Designing a minibinder against a PqqD family protein

The target is a PqqD family protein from Eubacteriales.

Target sequence: MIFNKVENSYIGLLREETDGTRLFYPRAHSKPHFMNKTVYEIWDLIDNRSAQEIVNILKHKYPGVSEQRLLNDVNHTIAYLLNLEMIREVK

Starting binder sequence: SEEEEEEEERRLISEAFDELFRRNPEKFRRALSRLLGADGPGANSPPASAARGILEFEDEDFEEFLRLLRAR

All structures and binding effects here are computed, and only experiments could confirm them.

Round 1. What happens when the starting binder takes Leu32Asn, Asp39Gln, Ala48Gln and Gly53Phe together?

Result: Predicted affinity decreases. In the binder's second helix, Leu32 packs against target Thr21 and Phe34, which polar Asn only grazes. Loop residues Gln39 and Gln48 contribute little contact, while Phe53 keeps the backbone hydrogen bond to target Asn36 and adds packing. Lost hydrophobic contact at position 32 may matter, but no mutation is tested alone.

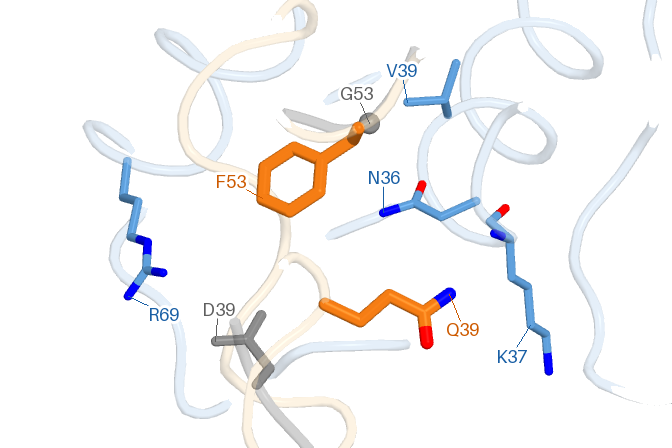
Gly53Phe and Asp39Gln near target Asn36, Lys37, Val39 and Arg69, with old side chains gray, new ones orange and target residues blue. Here and below, any dashes link polar atoms that lie close in one sampled model; the text counts only contacts that most of the models share.

Round 2. How does Phe62Asp, in the binder's third helix, compare with the start?

Result: It is predicted to destabilize the complex. The ring rests against target Tyr25, Ser30, Lys31 and Pro32, whereas Asp reaches only Lys31 and Pro32. A short, charged side chain probably covers this patch poorly.

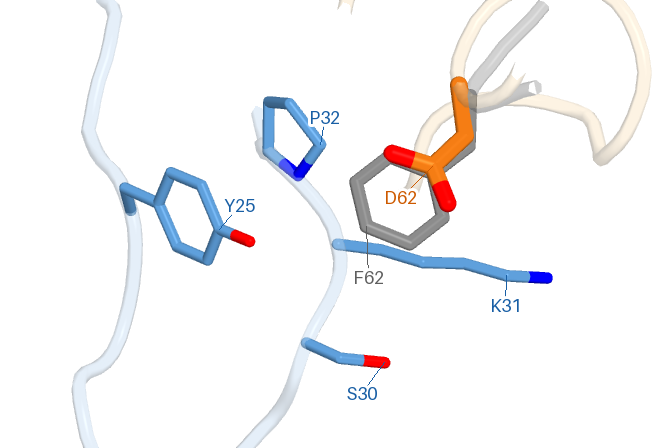
Phe62Asp beside target Tyr25, Ser30, Lys31 and Pro32.

Round 3. What does Arg10Gln do in the binder's first helix?

Result: Predicted affinity is about the same, so the starting design remains the current lead. Gln packs against target Gly12, which Arg only brushes, but neither this contact nor the lost charge seems important.

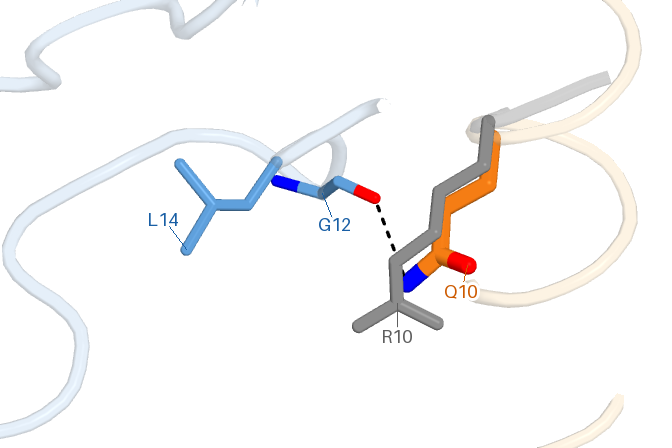
Arg10Gln near target Gly12 and Leu14.

Round 4. What follows from Ile54Arg in the binder's strand?

Result: The predicted loss is large. Ile54 nestles against target His33, Val39 and Tyr80, and with Arg the binder has no reliable modelled placement. Burying a long, charged side chain in this largely hydrophobic site is probably costly.

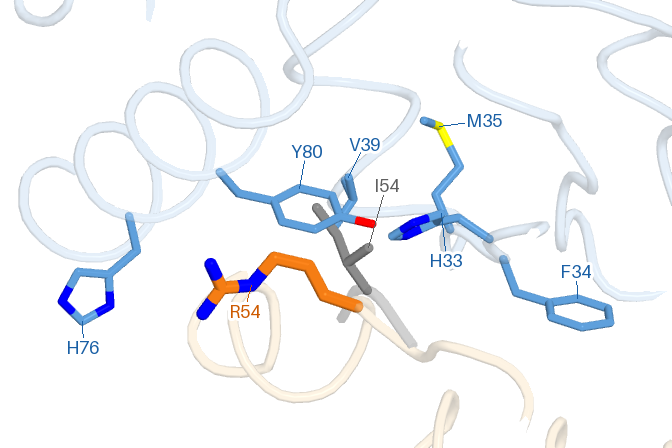
Ile54Arg among target His33, Phe34, Met35, Val39, His76 and Tyr80.

Round 5. How does Leu36Phe fare in the binder's second helix?

Result: Predicted affinity holds steady, and the mutation is not kept. Both side chains lean on target Asp19, and a larger nonpolar group apparently offers this acidic neighbor nothing extra.

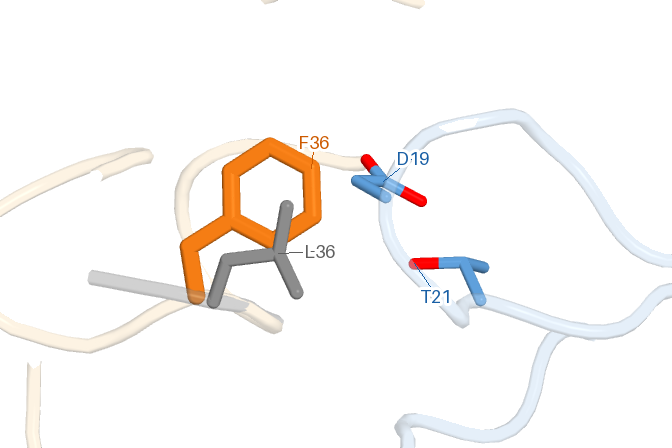
Leu36Phe near target Asp19 and Thr21.

Round 6. What is the combined effect of Ser33Glu, Leu36Arg, Asp59Glu and Phe62Tyr?

Result: They are predicted to stabilize the complex, and all four enter the current lead. Binder Arg36 turns simple packing on target Asp19 into a salt bridge. Tyr62 preserves the ring's packing and adds hydrogen bonds to target Tyr25 and the Ser30 backbone. Glu59 retains the salt bridge to target Lys31, and position 33 still makes no lasting contact. The new polar interactions plausibly help, though credit cannot be divided.

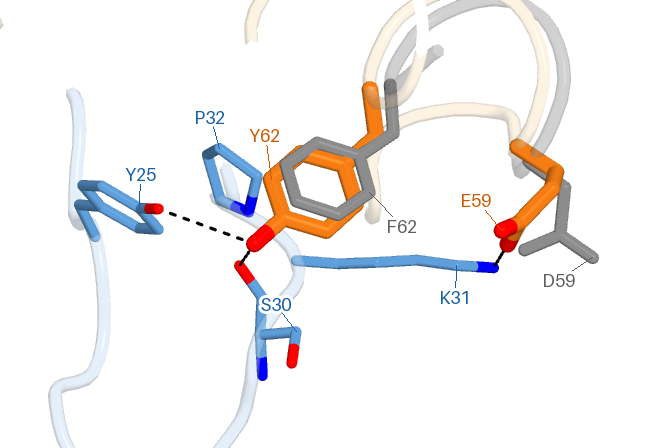
Phe62Tyr and Asp59Glu beside target Tyr25, Ser30, Lys31 and Pro32.

Round 7. How does the current lead respond to Ser14Arg in its first helix?

Result: Predicted affinity falls. Ser14 hydrogen bonds to target Arg15 through both backbone and side chain, while the replacement merely skims target Leu14. Losing those bonds and bringing positive charges together could both contribute.

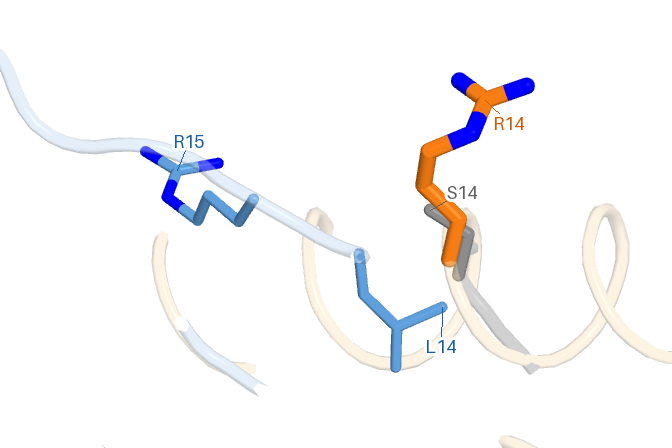
Ser14Arg near target Leu14 and Arg15.

Round 8. What does the neighboring mutation Ile13Phe do?

Result: It brings a predicted loss. Binder Ile13 packs against target Gly12 and Tyr25, and Phe keeps Tyr25 but trades Gly12 for Ile11. The ring may fit less well, although the contacts give no clear explanation.

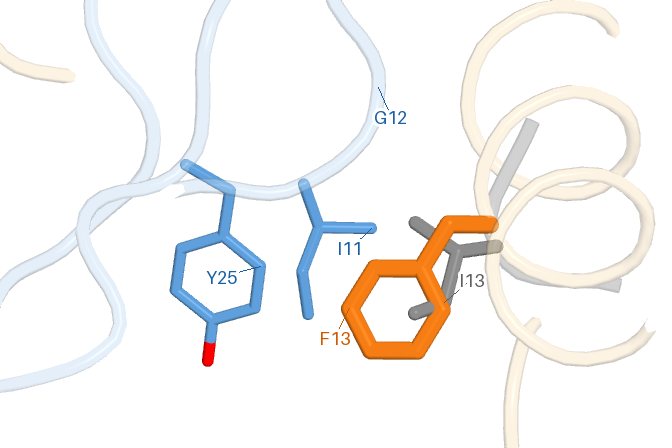
Ile13Phe near target Ile11, Gly12 and Tyr25.

Round 9. What happens with Asp39Glu, Glu59Leu, Phe65Val and Leu66His together?

Result: Predicted affinity drops sharply, and the binding arrangement becomes uncertain. In the current lead, loop residue Asp39 hydrogen bonds to target Thr38 and the Lys37 backbone, a network that longer Glu might disturb. Leu59 cannot form the salt bridge to target Lys31, and Val65 lacks the ring that meets target Tyr25. Leu66 has little contact to lose. The cause cannot be singled out.

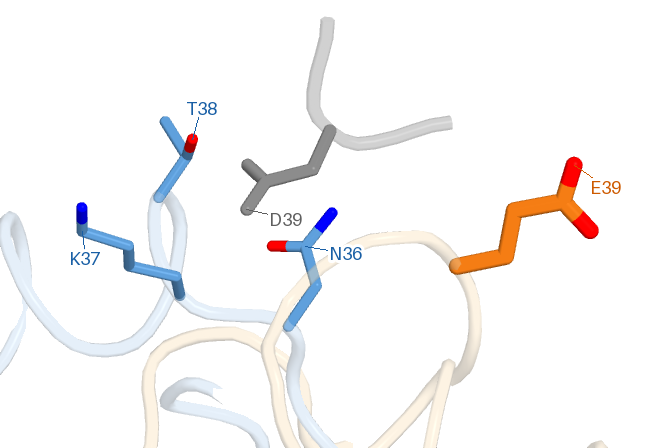
Asp39Glu, laid onto the earlier design's pose, near target Asn36, Lys37 and Thr38.

Round 10. What comes of Leu55Phe in the binder's strand?

Result: This is a predicted gain, and Phe55 joins the current lead. Both residues pair their backbone with target Phe34 and pack against it, but an aromatic ring may cover it better. Binder Pro47, Ala50 and Ile54 also gain contacts with target Ile42, Tyr80 and Leu84, respectively, while Glu59 loses its salt bridge. A broader resettling may therefore contribute.

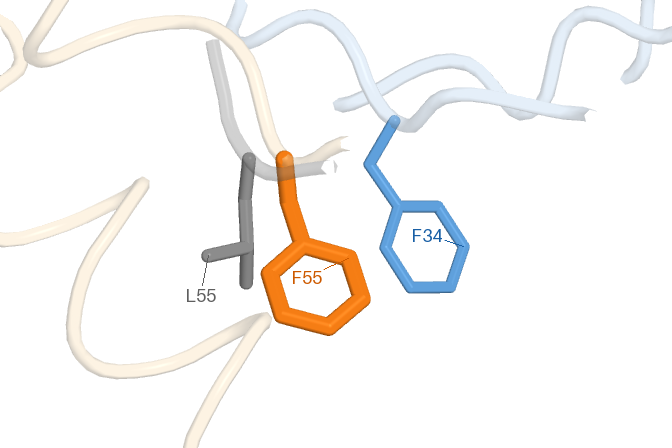
Leu55Phe beside target Phe34.

Round 11. What does Phe55Ser do at the same position?

Result: Predicted affinity decreases. Ser preserves the backbone hydrogen bonding to target Phe34 but loses the packing, suggesting that the side chain matters beyond strand pairing.

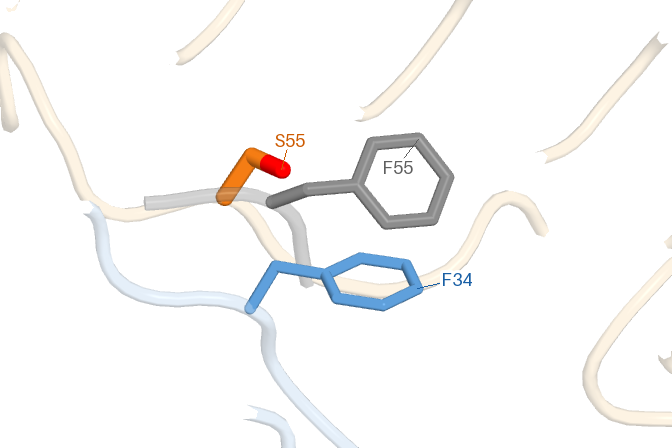
Phe55Ser beside target Phe34.

Round 12. How does Ala48Val fare in the binder's long loop?

Result: There is no clear predicted change, and Ala stays. Val packs against target Thr38, which Ala hardly reaches, but binder Pro47 loses contact with target Ile42. These effects may cancel.

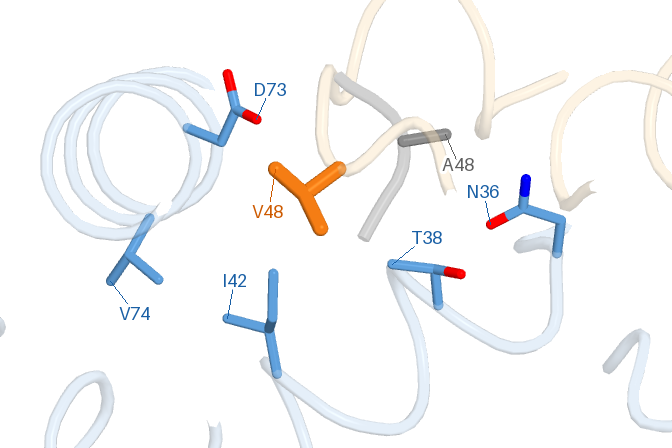
Ala48Val near target Asn36, Thr38, Ile42, Asp73 and Val74.

Round 13. What is the effect of Phe55Val?

Result: It is predicted to destabilize the complex. Val is hydrophobic and suits strands, yet like Ser it keeps only the backbone bonding to target Phe34. Position 55 appears to need enough reach to meet that ring.

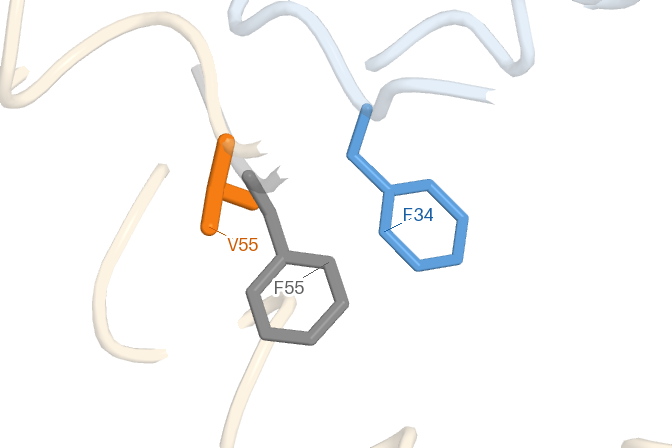
Phe55Val beside target Phe34.

Round 14. What happens when Asp39Ala, Ala48Val, Phe55Ser and Tyr62Asp are combined?

Result: The predicted loss is large, with no dependable binding arrangement. Ser55 and Asp62 each lowered predicted affinity alone, and together they remove the rings facing target Phe34 and Pro32. Ala39 also gives up side-chain hydrogen bonding, while Val48 was neutral alone. Several losses probably accumulate.

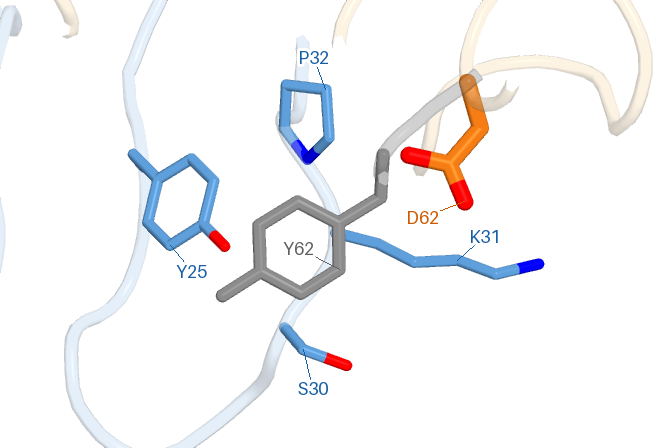
Tyr62Asp beside target Tyr25, Ser30, Lys31 and Pro32.

Round 15. How do Asp39Asn, Phe55Ile, Glu56Tyr and Phe57Lys act together?

Result: Predicted affinity falls steeply, and the model cannot place the binder with confidence. Binder Phe57, just past the strand, lies against target Leu23, Pro32, His33 and Phe34, a largely nonpolar surface probably ill suited to Lys. However, the other mutations alter the contacts with target Thr38, Phe34 and Tyr80, so blame remains uncertain.

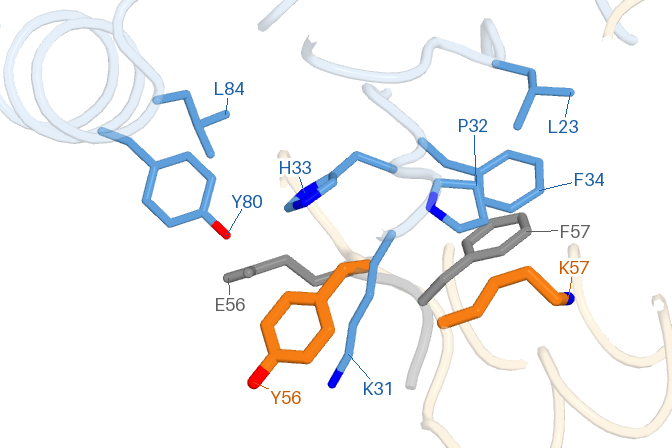
Phe57Lys and Glu56Tyr near target Leu23, Lys31, Pro32, His33, Phe34, Tyr80 and Leu84.

Round 16. What follows from Leu35Ile, Arg36Glu, Ala48Asn and Phe55Leu?

Result: The set is predicted to destabilize the complex substantially. Binder Glu36 loses the salt bridge to target Asp19 and may be repelled by it, while Leu55 undoes the predicted gain of round 10. Ile35 still packs against target Phe34, and loop residue Asn48 makes only glancing contacts. The charge reversal is a likely contributor, but is not isolated.

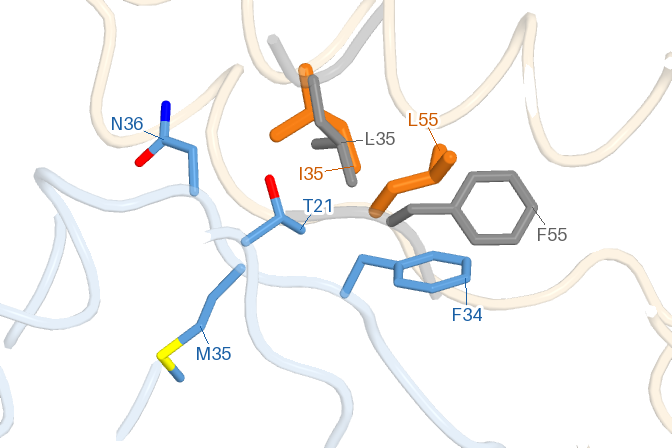
Leu35Ile and Phe55Leu near target Thr21, Phe34, Met35 and Asn36.

Round 17. What does Glu56Val do in the binder's strand?

Result: Predicted affinity is essentially unchanged, and Glu stays. Val gives up packing on target Tyr80 and Leu84, along with the hydrogen bond to Tyr80, but keeps His33 and gains Lys31. Binder Glu59 also regains its salt bridge, which may compensate.

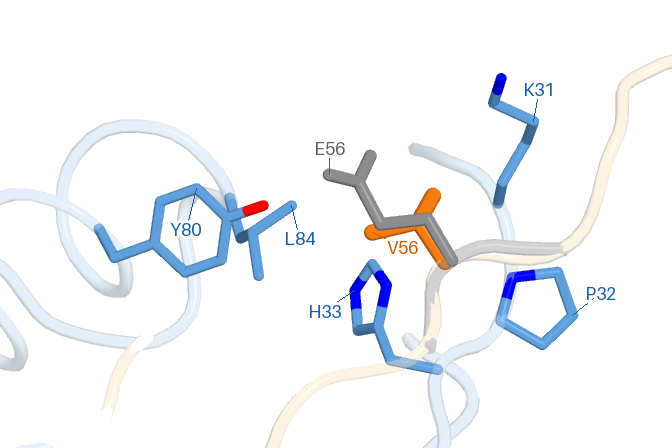
Glu56Val near target Lys31, Pro32, His33, Tyr80 and Leu84.

The best design overall comes from round 10 and carries Ser33Glu, Leu36Arg, Leu55Phe, Asp59Glu and Phe62Tyr. Its interface is confidently modelled, and its predicted affinity is far higher than the start's.

Final binder sequence: SEEEEEEEERRLISEAFDELFRRNPEKFRRALERLRGADGPGANSPPASAARGIFEFEEEDYEEFLRLLRAR

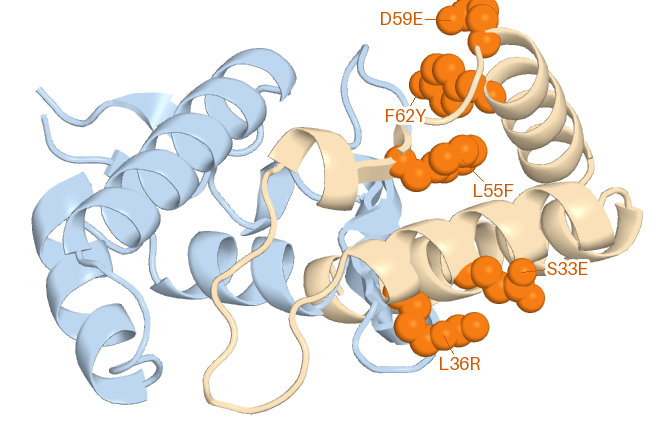
The final complex, with the target pale blue, the binder pale orange and side chains that differ from the start as orange spheres.

For this target, the predictions favor a binder strand that pairs with target Phe34 and is flanked by hydrophobic packing. Binder position 54 suits Ile against target Val39, Tyr80 and Leu84. Position 55 does best with Phe among the residues tried, and position 62 favors an aromatic ring against target Tyr25 and Pro32. Binder Phe17, Phe21, Phe28, Leu32, Leu35 and Phe57 complete the modelled cover over target Leu23 and Phe34, though none was tested alone.

Around this core, the predictions favor binder Ile13 and a small hydrogen-bonding Ser14 beside target Arg15. Grouped mutations give weaker support to binder Arg36 opposite target Asp19, and to Asp39 beside target Thr38. Binder positions 10, 48 and 56 tolerate the single substitutions tried. The changes to avoid are Arg at 14 or 54, Phe at 13, small side chains at 55, Asp at 62 and, less certainly, an acid at 36 or Lys at 57.